Side-chain edits in a minibinder for the EvgS HPt domain

The binder covered a mostly helical, largely hydrophobic surface with polar edges on the HPt domain of the sensor protein EvgS from Escherichia coli O157:H7.

Target sequence: DLQLMQEILMTFQHETHKDLPAAFHALEAGDNRTFHQCIHRIHGAANILNLQKLINISHQLEITPVSDDSKPEILQLLNSVKEHIAELDQEIAVFCQQNN

Starting binder, 73 residues: SKKEEYQAFLNYVGENIDELSLDEMEELYLKQFPKELVEPFKEVFRFARKHGVSKSITYIVLSAIANEWMKSQ

Binder helices 3 and 4 lay against this surface, while helix 1 reached target Asn50 and Gln52. All structures and effects of edits were computed predictions, not measurements.

1. Binder Asn11, hydrogen-bonded to target Asn50 and Gln52, was changed to Gly, and Ala64, against target Ile8 and backbone-bonded to Ile48, to Tyr. Predicted affinity fell, and the binder could not be placed reliably. Lost hydrogen bonds or crowding by the ring may have been responsible.

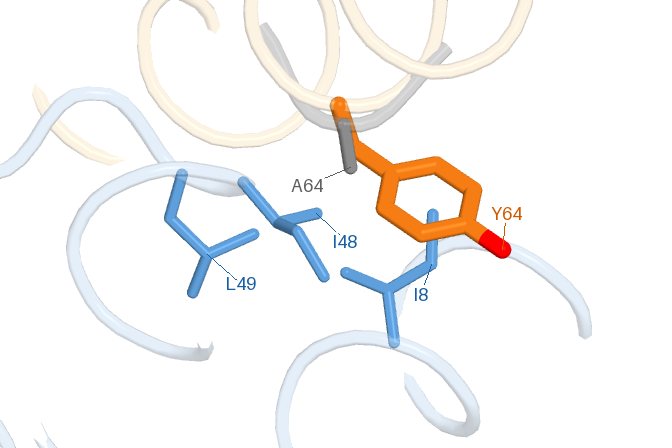
Ala64 to Tyr, with the old side chain gray, the new one orange, and target Ile8, Ile48 and Leu49 blue. In every panel, a dashed line is a polar contact in that particular model; a bond that most other predictions lack is treated as absent in the text.

2. Phe47 to Met replaced a ring touching target Leu2, Met5, Phe95 and Asn99, and Ser63 to Asn altered a contact with target Leu49. The variant was less likely to bind, by the model. No dependable arrangement emerged, leaving the cause unclear.

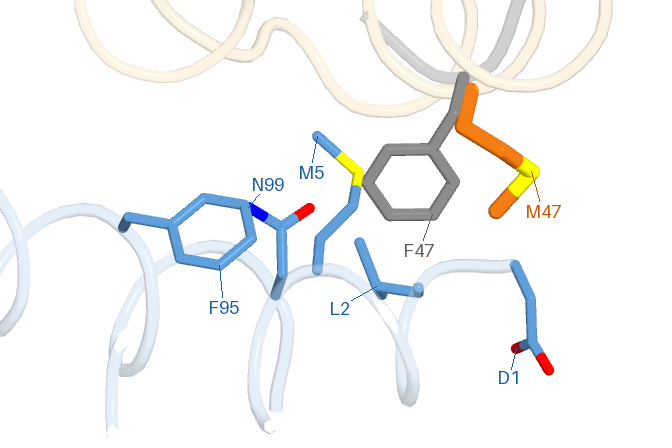
Phe47 to Met, with target Leu2, Met5, Phe95 and Asn99.

3. Tyr59 to Phe removed the hydroxyl from a residue that rested against target Asn50 and hydrogen-bonded to it. The predicted effect was negative. The binder's placement became uncertain, suggesting that the hydroxyl helped anchor it at this polar edge.

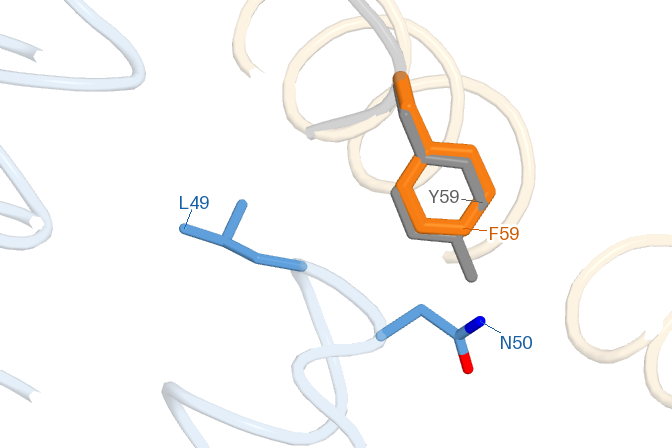
Tyr59 to Phe, beside target Leu49 and Asn50.

4. Ile60 to Pro changed a helix 4 residue lying against target Leu49 and Leu51. Predicted affinity rose sharply, and this variant became the running best. Pro60 kept both contacts. Binder Ser56 gained a hydrogen bond to target Glu91, Ile57 reached target Ile92 and Val61 reached target Leu9, although Asn67 stopped packing against target Ile48. Proline often strains helices, but here it may have reseated the early part of helix 4.

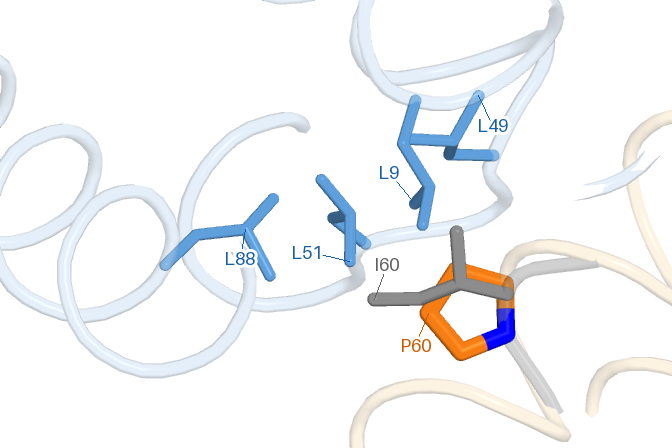
Ile60 to Pro, among target Leu9, Leu49, Leu51 and Leu88.

5. Tyr59 to Asn altered a hydrogen-bonding partner of target Asn50, and Val61 to Ile enlarged a residue touching target Met5 and Leu9. Predicted affinity decreased greatly. Ile61 kept its partners, but Asn59 only grazed target Asn50, which also lost its bonds to binder Gln7 and Asn11. Disruption of this polar network probably outweighed new contacts elsewhere, though Ile61 may have contributed.

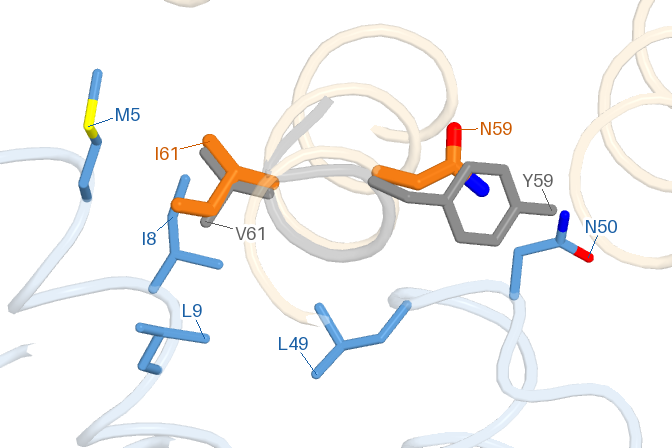
Val61 to Ile and Tyr59 to Asn, with target Met5, Leu9 and Asn50.

6. Phe47 to Leu removed the ring contacting target Leu2, Met5, Phe95 and Asn99, while Ile65 to Leu reshaped a residue against target Leu4. The predicted effect was slightly positive, and both edits were kept. Leu47 met target Asp1, Leu2 and Met5, Leu65 shifted to target Ile8, and His51 gained target Leu2. Together, the leucines may have fitted the target's first helix a little better.

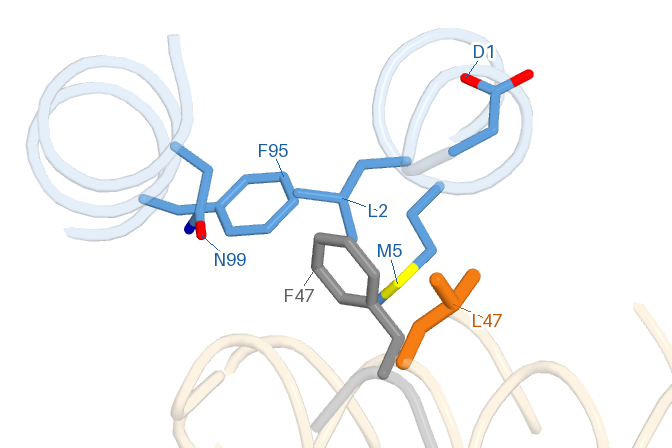
Phe47 to Leu, with target Asp1, Leu2, Met5 and Phe95.

7. Glu43 to Asp and Lys71 to Met changed residues without stable target contacts, and Leu65 to Ile changed one touching target Ile8. Predicted affinity increased slightly, making this the running best. Ile65 only brushed target Leu4 and Ile8, while Met71 settled against target Ile48. That added hydrophobic contact was a possible, unisolated contributor.

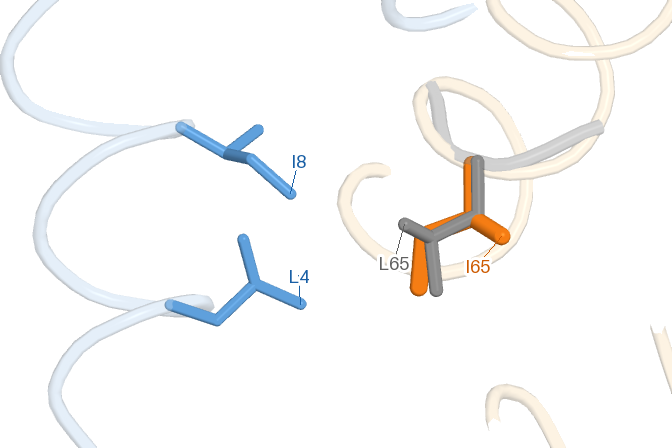
Leu65 to Ile, near target Leu4 and Ile8.

8. His51 to Asn, Ile57 to Leu and Pro60 to Lys came together. The histidine had touched target Leu2 and hydrogen-bonded to Asn99, the isoleucine had met target Leu9, Glu91, Ile92 and Phe95, and the proline target Leu49 and Leu51. Predicted affinity fell. Lys60 formed a salt bridge with target Glu91 and reached Leu88 but left Leu49; Asn51 lost target Asn99, and Leu57 lost target Ile92. The charge pair apparently could not offset these losses.

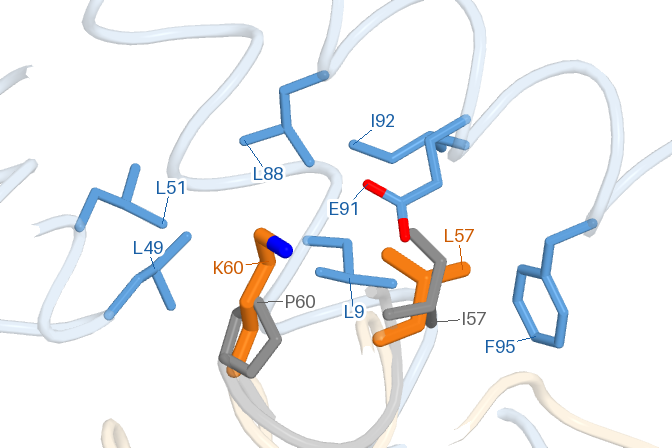
Ile57 to Leu and Pro60 to Lys, with target Leu49, Glu91 and Ile92.

9. His51 to Met replaced the partner of target Leu2 and Asn99. In the adjoining loop, Gly52 to His changed a residue with no lasting contact, and Ser54 to Tyr one that grazed target Glu91. By the model, the variant was far less likely to bind. Met51 lay against target Phe95, Gln98 and Asn99 without a hydrogen bond, neither new loop residue engaged, and Ile57 lost target Phe95. Replacing the flexible glycine may have distorted the loop.

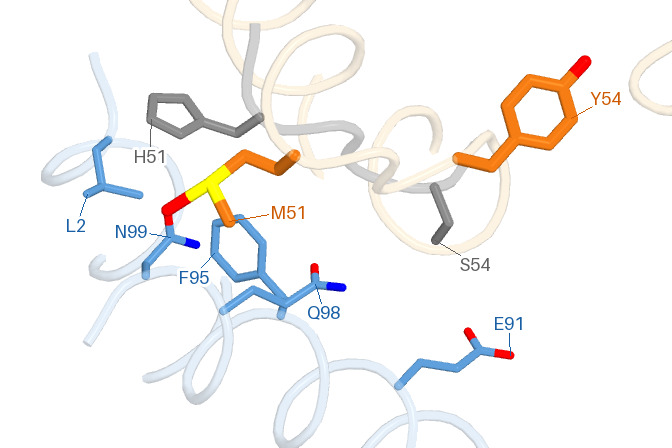
His51 to Met and Ser54 to Tyr, with target Glu91, Phe95 and Asn99.

10. Leu10 to Gln, His51 to Val and Asn67 to Leu affected, respectively, a marginal contact with target Asn50, contacts with target Leu2 and Asn99, and hydrogen bonds to the backbone of target Asn47 and Ile48. The predicted effect was strongly negative, and no reliable complex emerged. Valine and leucine side chains cannot form hydrogen bonds, which plausibly contributed.

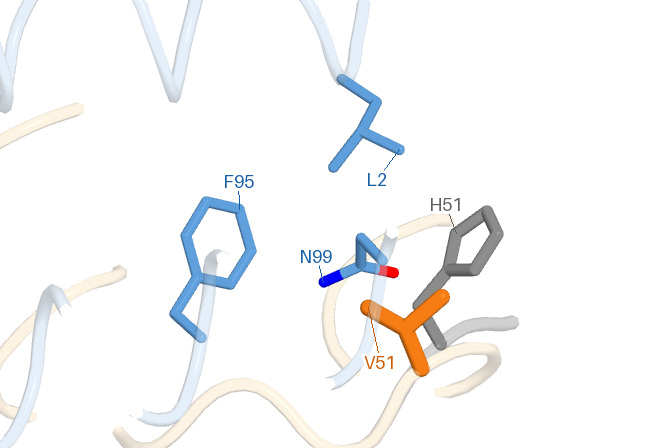
His51 to Val, with target Leu2, Phe95 and Asn99.

11. Leu47 to Ile altered packing against target Asp1, Leu2 and Met5; Val53 to Ile, against target Met5 and Phe95; and Pro60 to Gln, against target Leu49 and Leu51. Predicted affinity fell steeply. Each new residue kept those partners, but His51 lost target Leu2 and Asn99, and Ile57 lost target Phe95. The new shapes may have displaced their neighbors, or polar glutamine may have suited the leucines poorly.

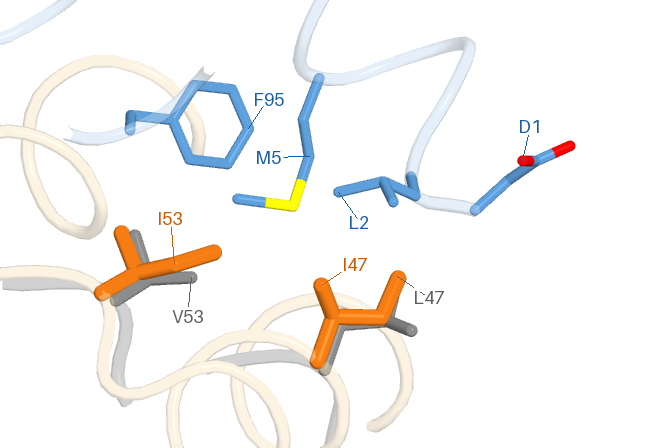
Leu47 to Ile and Val53 to Ile, with target Leu2, Met5 and Phe95.

12. Met71 to Phe replaced a flexible side chain resting on target Ile48. Predicted affinity was essentially unchanged, and Met71 stayed. Phe71 made no persistent contact, while Asn11 gained a backbone hydrogen bond with target Gln52. The methionine contact therefore seemed a minor contributor at most.

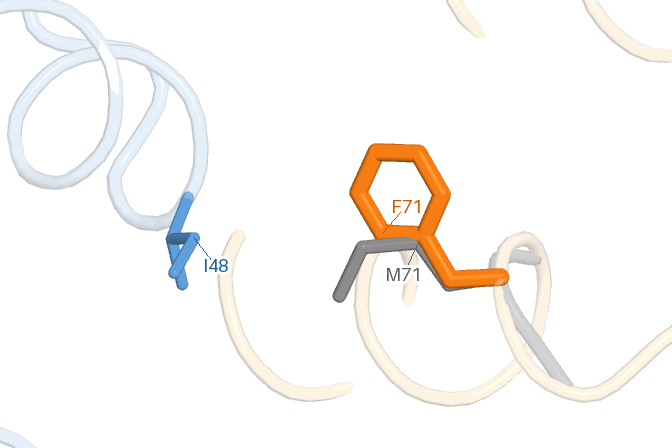
Met71 to Phe, with target Ile48.

13. Pro60 to Tyr introduced an aromatic ring beside target Leu49 and Leu51. The predicted effect was about neutral, so the running best kept proline. Tyr60 retained both contacts, reached target Leu88 and hydrogen-bonded to target Glu91. However, Ser56 lost its bond to that glutamate, His51 its bond to target Asn99, and Leu47 its contact with target Leu2. Gains and losses apparently balanced.

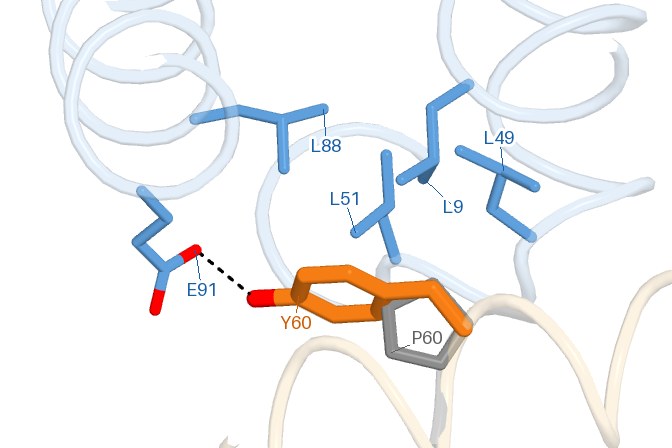
Pro60 to Tyr, with target Leu49, Leu51, Leu88 and Glu91.

14. Asn11 to Glu replaced an amide bonded to target Asn50 and Gln52, and Val44 to Tyr enlarged a residue just reaching target Met5. Predicted affinity decreased. Tyr44 touched target Met5 and bonded to the backbone of target Asp1, but Glu11 merely rested against target Gln52, and binder Leu47, His51 and Met71 each lost a contact. A carboxylate cannot donate hydrogen bonds as an amide does, which may have mattered.

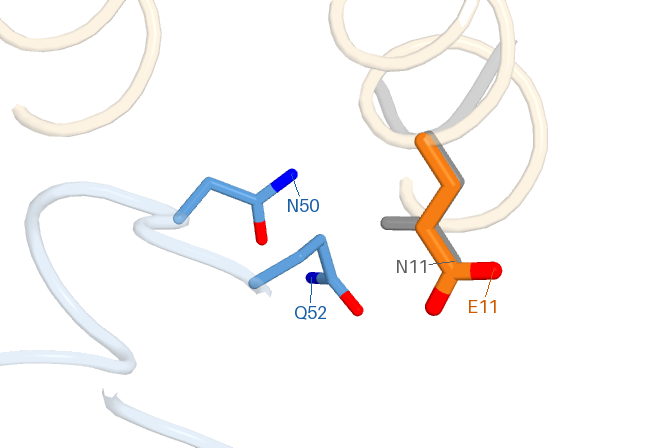
Asn11 to Glu, beside target Asn50 and Gln52.

15. Asn11 to Arg changed the same partner of target Asn50 and Gln52, alongside Val53 to Trp against target Met5 and Phe95. This variant was much less likely to bind, by the model. Trp53 added target Leu2 and a hydrogen bond to target Gln98, but His51 lost its contacts. Arg11 scarcely reached the asparagine's former partners, and Gln7 lost its bond to target Asn50. Extra bulk probably disturbed both polar edges.

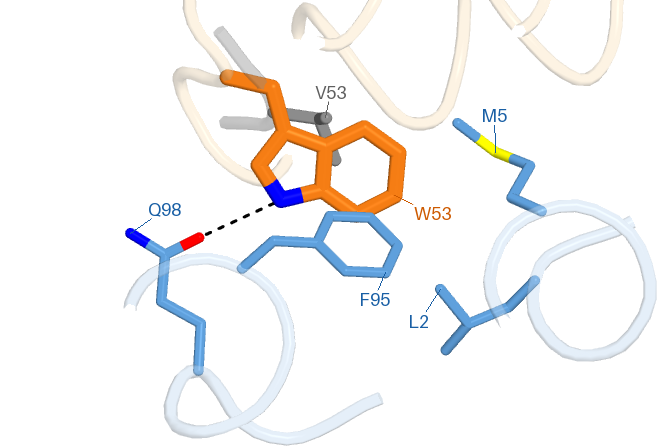
Val53 to Trp, with target Leu2, Met5, Phe95 and Gln98.

16. Tyr59 to Gln, Ala64 to Trp and Ile65 to Trp changed residues that had, respectively, bonded to target Asn50, contacted target Ile8 and Ile48, and skimmed target Leu4 and Ile8. Predicted affinity fell sharply. Gln59 bonded to the backbone of target Leu49 and Asn50, and both tryptophans found hydrophobic partners. Yet position 64 lost its backbone bond to target Ile48, and binder Gln7, Ser56 and Asn67 each lost a hydrogen bond. The large rings may have wedged helix 4 outward.

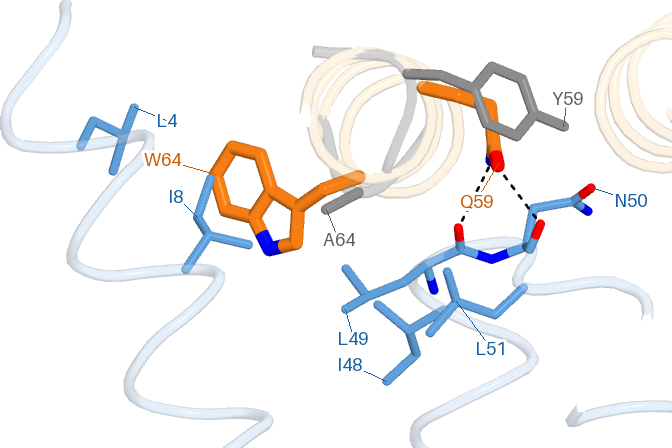
Ala64 to Trp and Tyr59 to Gln, with target Ile8, Ile48, Leu49 and Asn50.

The best design overall was variant 7, with a confidently modelled interface and far higher predicted affinity than the start. It carried Glu43 to Asp, Phe47 to Leu, Ile60 to Pro and Lys71 to Met, with position 65 back at Ile.

Final binder: SKKEEYQAFLNYVGENIDELSLDEMEELYLKQFPKELVEPFKDVFRLARKHGVSKSITYPVLSAIANEWMMSQ

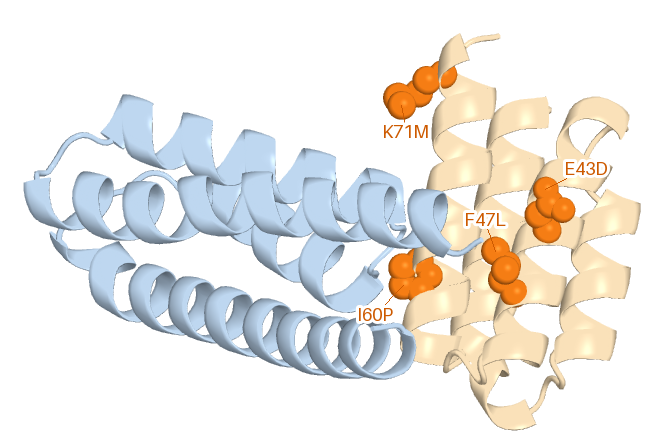
The final complex, with the target pale blue, the binder pale orange and side chains differing from the start as orange spheres.

For this target, the predictions favored a hydrophobic center of modestly sized side chains: binder Leu47, Val53, Ile57, Val61 and Ala64 over target Leu2, Met5, Ile8, Leu9, Ile92 and Phe95. The largest gain came from proline at binder position 60, against target Leu49 and Leu51, where tyrosine did about as well.

Around that center, they favored hydrogen-bonding side chains: Gln7, Asn11 and Tyr59 for target Asn50, and Asn67 for the backbone of target Asn47 and Ile48. The bonds from His51 to target Asn99 and Ser56 to target Glu91 appeared replaceable, although every variant that substituted His51 fared worse. The predictions argued most directly against removing the Tyr59 hydroxyl. Large rings at binder positions 53 and 64, charge at 11, and Lys or Gln at 60 were also disfavored, though each was tested only alongside other edits.